Nanobody mutations against a Bacteroidota PIN domain nuclease

Target, a PIN domain nuclease: MKYVFIDTNIIVDLIGDRKPFSKYAIEIFTLAESKSLKLFTSSHTLATTYYILKSVMHDKALREVMSSMLEYVTVISVTEDIIRKSFRSKYSDVEDAIQIYCASTIPKMNCIVTRNTKDFKNSEIRALAPDQLLSEL

Starting binder, a nanobody: QVQLAETGGGLVQPGGARTLSCAASESINGFHAMGWYRQAPGKPRELVAEIILIFGTTYGDSLKGRFTISRDNAANTVNLQMNNLAPEDTALYYCNARSLLPDSDDDYWGQGTQVTVSS

Backbone model:
């Protein structure tokens, strides 16, 4: 079972049904349901996802979907230490640094899955696009 | 055009059980929401159960516990297990697949399957 950290755009693709990308997000979560993947994300990711999607979904439906998704995803708390490390980091984007440091708290973390792999190219943990992850399985 | 086909209806005795199955012409995992509605004579159509994406479930009032929705990826079906059936459960049961996004027109319905609980 591979440990995978999922970035904001994967969850937004899934819940927002953002074609053509939603099909990859659906398959990733299907593999989590079957226990082929163990999914992780950050508390930052969840807050950002809610903020993005509240403009296109009714609030009650959005909260219900996001709550149900937590049965399939382990949430890593963004701690003060992670925030301080992120501001001190040499990564060009602080939000990406937060994701990388969150993912790094899990020793078995295999990859970060994101559509923005270029933004993670200097990450100690390898970054894969959704289709790249699926092609390795 | 998406096609949905319901099976498993019929006559059942009070206290009995029945499983309905909905087969789709496309992958069941490609729909934002998929589930079951029912309509009794002279009443509005009402939600029975639905699965949202691959994980969320919602049940109509007082149906949770007696009714269980599930998916079967190998068969490409969404199934409704109905237990402890009563005459008030007599209705035409419809499969639905739809988008939850307000600006989408995706809303597909099957022809329905009749479940009749004898008195």

The site combines a helical surface of the target, including L14, I15, F29, S68, M69 and Y72, with a loop carrying V56, M57 and H58. At the start, the binder's CDR2 lies against the helices, CDR3 reaches the loop, and CDR1 hydrogen-bonds to the backbone of target I15. Numbering is sequential along each chain and follows no antibody scheme.

All structures and binding effects here are computed predictions, not laboratory measurements. Mutations always refer to the binder. Each mutant is built on and compared with the current lead, initially the starting nanobody.

1. L101R replaces a CDR3 leucine that packs on target G16 and M57. Against the current lead, the predicted outcome is a loss. The mutant has no reliable pose, so its contacts are unknown. A long, charged side chain may be a poor substitute for leucine against methionine in this arrangement.

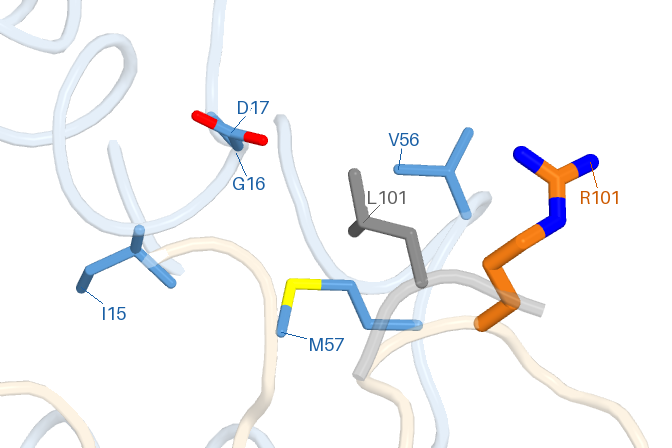
L101R near target G16 and M57, with the old side chain in gray, the new one in orange and target residues in blue. Each close-up shows one of several predicted models, with close polar atoms joined by dashes; a bond that most other predictions lack is treated as absent in the text.

2. F55L exchanges the CDR2 ring resting on target L14, F29, S68, M69 and Y72 for a smaller hydrophobic group. The modelled interface is plausibly less stable, and no pose emerges with confidence. Leucine probably cannot cover this broad, partly aromatic patch as phenylalanine does.

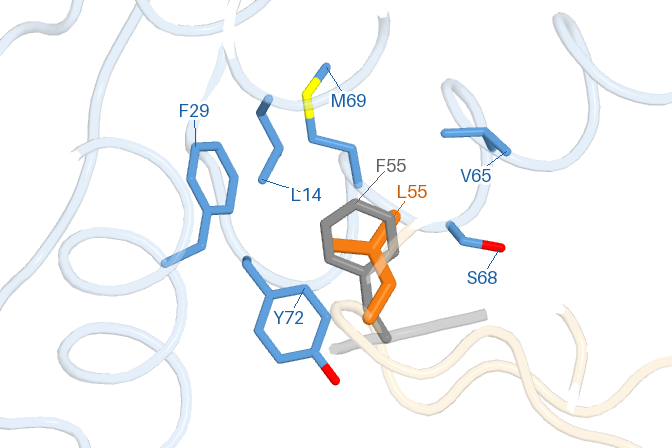
F55L among target L14, F29, S68, M69 and Y72.

3. L101W puts a large aromatic side chain where leucine meets target G16 and M57. Relative to the current lead, it is predicted to bind worse. Its placement is uncertain, but the result suggests that extra hydrophobic bulk does not help here.

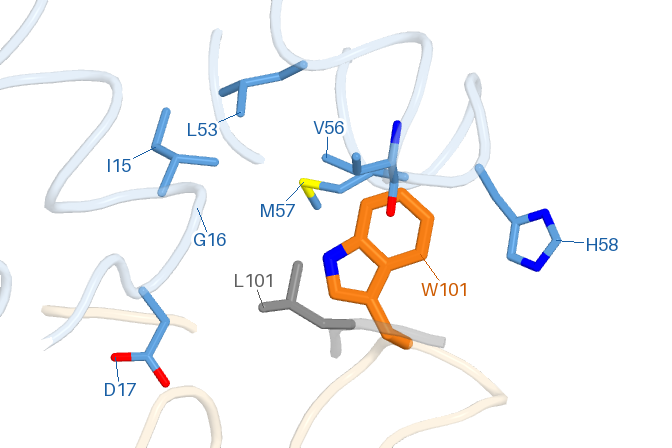
L101W laid onto the earlier design's pose, near target G16, V56 and M57.

4. N29G, G30A and L101F combine two changes at CDR1 residues that graze target I26 with another at the leucine on G16 and M57. The computed outcome is a loss. Without a dependable pose or separate mutants, the cause cannot be assigned.

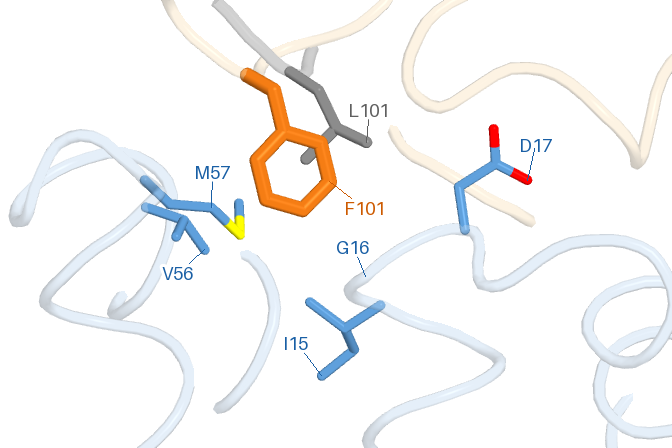
L101F beside target G16, D17 and M57.

5. P102I replaces a CDR3 proline that packs on target V56. The modelled interface is plausibly more stable, and this mutant becomes the current lead. I102 packs on target V56, M57 and H58 and forms a backbone-to-backbone hydrogen bond with V56. Proline lacks an amide hydrogen, so replacing it may allow this pairing while the branched side chain covers more of the loop. Binder L53 loses contact with target L14, as does binder F55 with target F29.

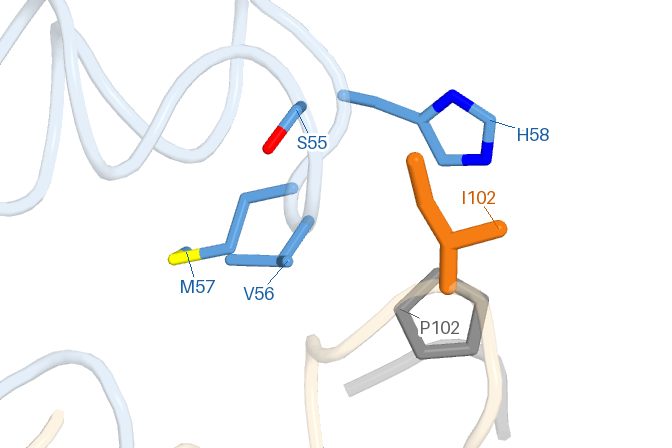
P102I along target V56, M57 and H58.

6. L100G removes a CDR3 side chain that packs on target M57. The mutant is predicted to bind far worse than the current lead and has no trustworthy pose. Glycine gives up the hydrophobic contact and makes the backbone more flexible, either of which could unsettle CDR3.

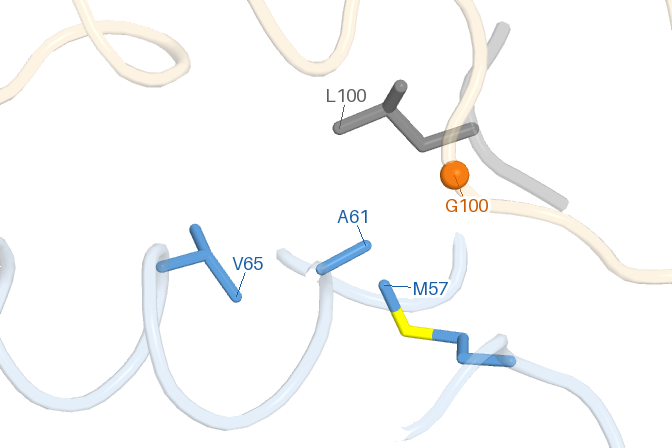
L100G near target M57, A61 and V65.

7. F55L, L100M and L101F alter the ring on target S68, M69 and Y72 together with both leucines on M57, of which L101 also touches G16. The predicted outcome is a large loss, with the binder's position unresolved. All the replacements are hydrophobic, so shape probably matters too, though their individual effects cannot be separated.

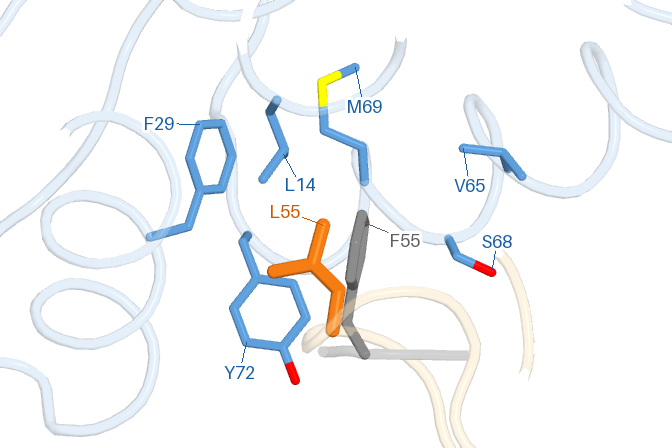
F55L from the combined mutant, facing target S68, M69 and Y72.

8. H32S, I54P and L101R change the histidine bonded to the backbone of target I15, the isoleucine on target F29, and the leucine on target G16 and M57. The modelled interface is plausibly about as stable as before, and the current lead stays. The pose shifts: S32 grazes target A61 and V65, P54 packs on L14, S68 and M69, and R101 makes a backbone hydrogen bond to H58. Binder I52 gains contacts with target E64 and S68, but binder E50 approaches the like-charged E64. Binder F55 leaves S68 and M69, and binder R71 loses its salt bridge to target E33. These changes may offset one another, and arginine at 101 appears tolerable in this setting.

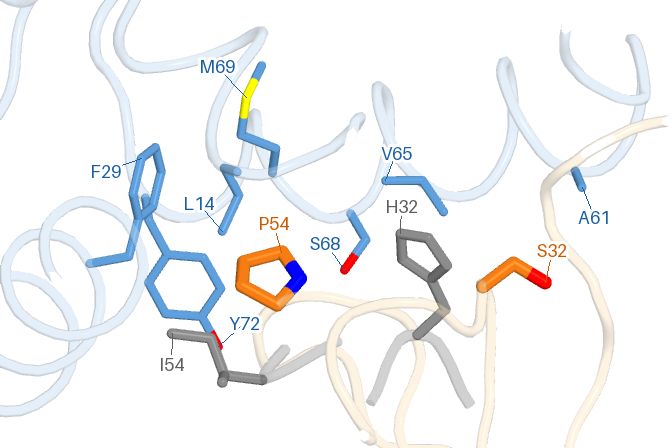
I54P and H32S with target L14, A61, V65, S68 and M69.

9. I54F, R98E and L101R enlarge the residue on target F29, reverse a CDR3 charge that has no steady target contact, and replace the leucine on G16 and M57. Relative to the current lead, predicted binding is far worse. No convincing pose is available to show which mutation is responsible.

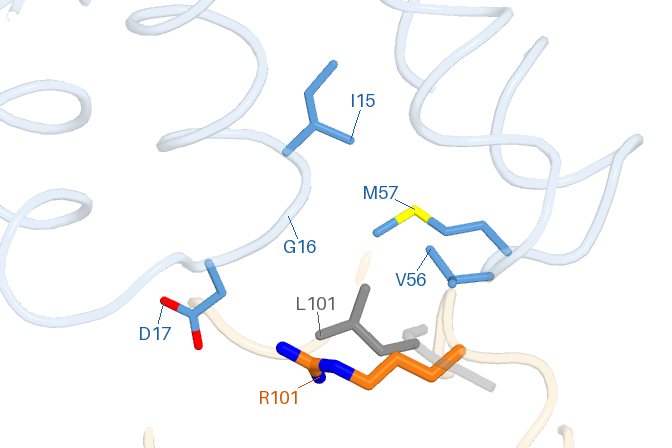
L101R from the combined mutant, near target G16, V56 and M57.

10. N29L, F55L and L101N affect a light contact with target I26 and T30, the ring on S68, M69 and Y72, and the leucine on G16 and M57. The computed outcome is a large loss, again without a settled pose. Weakened packing in both CDR2 and CDR3 is a possible cause.

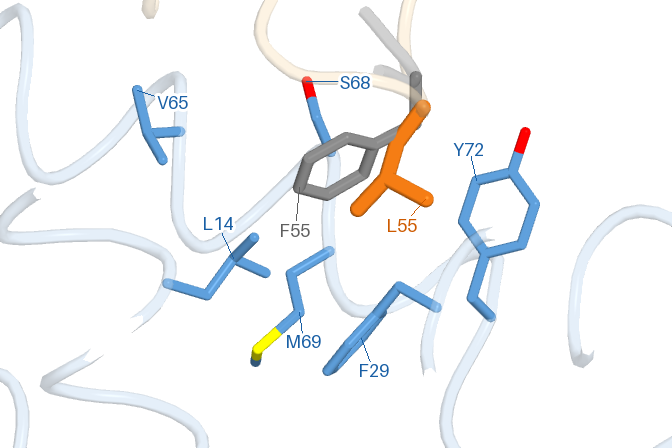
F55L from this mutant, with target F29, S68, M69 and Y72.

11. L53F, G56K and D103S change a CDR2 leucine on target I15 and V65, a glycine skimming target S68, and a CDR3 aspartate with no lasting target contact. The modelled interface is plausibly more stable, and all three mutations enter the current lead. F53 keeps I15 and V65 and also reaches L14, while K56 only skims S68 and S103 makes no steady contact. In the shifted pose, binder N29 packs on and hydrogen-bonds to target D17, and binder H32 packs on A61. The H32 bond to I15, the R71 salt bridge to E33 and the L101 contact with G16 disappear. Fuller hydrophobic packing by F53 is a reasonable explanation, but no mutant isolates it.

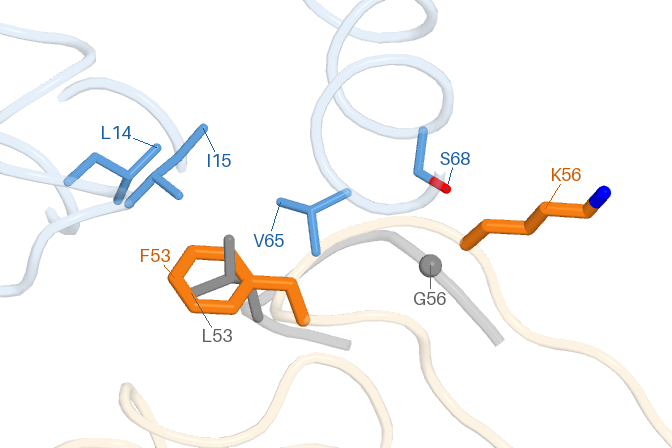
L53F and G56K against target L14, I15, V65 and S68.

12. N29F, I52N and F53V replace the asparagine bonded to target D17, the isoleucine on E64, V65 and S68, and the ring on L14, I15 and V65. The mutant is predicted to bind far worse than the current lead. F29 of the binder only brushes D17, N52 hydrogen-bonds to S68 in place of the earlier packing, and V53 retains just I15. Binder F31 gains target G16, V56 and M57, but binder H32 loses A61 and a hydrogen bond to E64, and F55 loses S68. The new contacts probably cannot repay the thinner CDR2 packing and lost polar bonds.

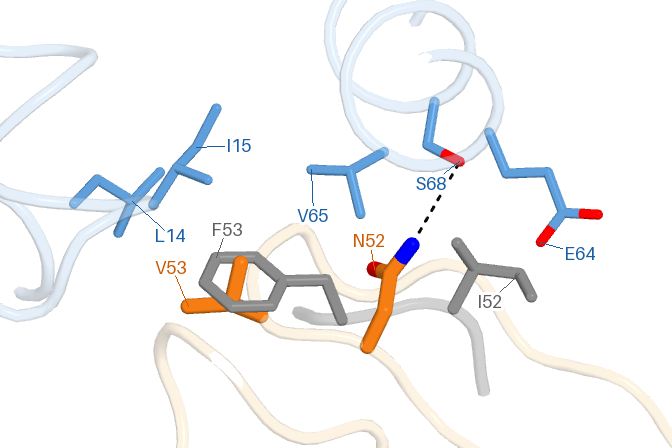
F53V and I52N with target L14, I15, E64, V65 and S68.

13. I54V shortens the CDR2 isoleucine, now packed on target L14, by one carbon. The predicted outcome is a large loss. V54 is left with a glancing contact to target Y72, and binder N73 comes away from target I26. Valine may fail to reach L14 in this pose, although that hardly explains the size of the effect.

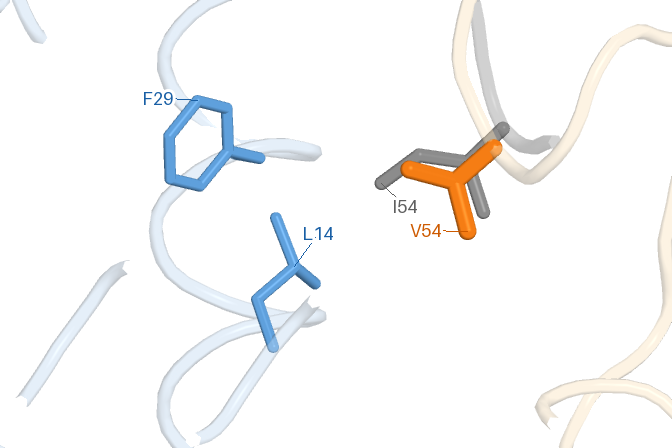
I54V near target L14 and F29.

14. H32S, on its own, replaces the CDR1 histidine that now packs on target A61 and hydrogen-bonds to E64. The modelled interface is plausibly more stable, and the mutant becomes the current lead. S32 still packs on A61, while binder R98 gains a salt bridge with E64. The smaller serine may make room for arginine, trading a hydrogen bond for a charge pair.

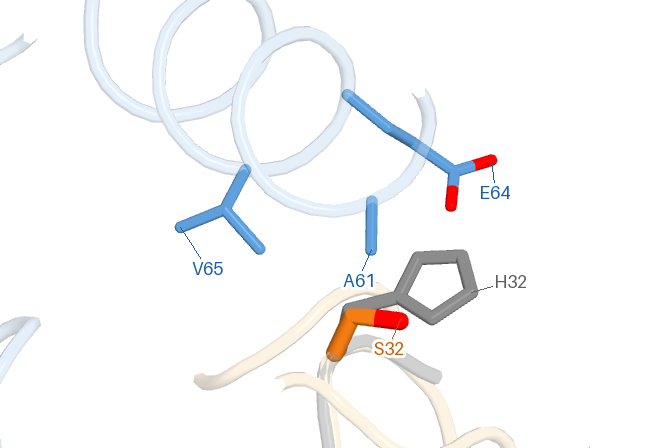
H32S beside target A61, E64 and V65.

15. F55L is made in the current lead, where the phenylalanine packs on target F29, S68, M69 and Y72 and makes a backbone hydrogen bond to Y72. Predicted binding is far worse. L55 keeps the bond and the other packing but loses F29. This supports the inference that the ring is needed to span the patch.

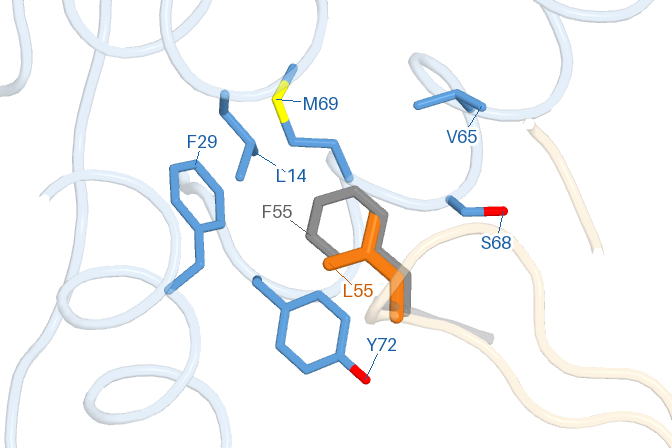
F55L in the current lead, among target F29, S68, M69 and Y72.

The best design overall is mutant 14, carrying H32S, L53F, G56K, P102I and D103S. It is predicted to bind far better than the starting nanobody, and its interface is modelled with confidence.

Final sequence: QVQLAETGGGLVQPGGARTLSCAASESINGFSAMGWYRQAPGKPRELVAEIIFIFKTTYGDSLKGRFTISRDNAANTVNLQMNNLAPEDTALYYCNARSLLISSDDDYWGQGTQVTVSS

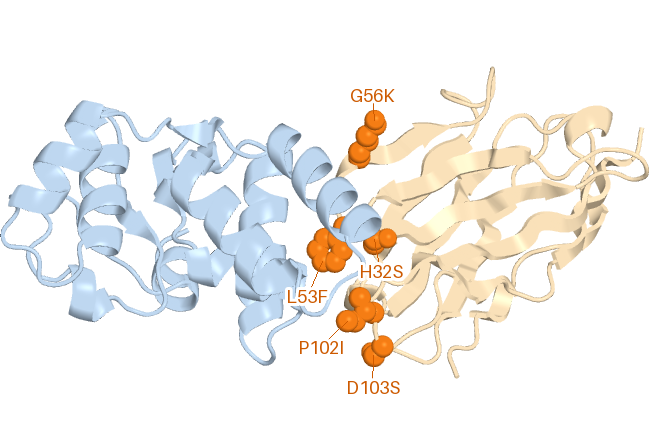
The final complex, with the target in pale blue, the binder in pale orange and side chains that differ from the start as orange spheres.

The predictions favor broad hydrophobic coverage of the target's helices by CDR2. Binder F55 spans target F29, M69 and Y72, I54 reaches L14 and F29, F53 covers L14, I15 and V65, and I52 lies on E64, V65 and S68. On the target loop, they favor aliphatic CDR3 residues: L100, L101 and I102 all pack on M57, with backbone hydrogen bonds to target V56 and H58.

Among polar contacts, the favored design pairs binder N29 with target D17, and has a small serine at 32 with R98 bridging to target E64. Binder E50 remains near that same glutamate, a possible repulsion that no mutant addresses. The predictions argue against shrinking F55 or I54 alone, stripping the side chain from L100, returning to proline at 102, or placing tryptophan or, without accompanying changes, arginine at 101.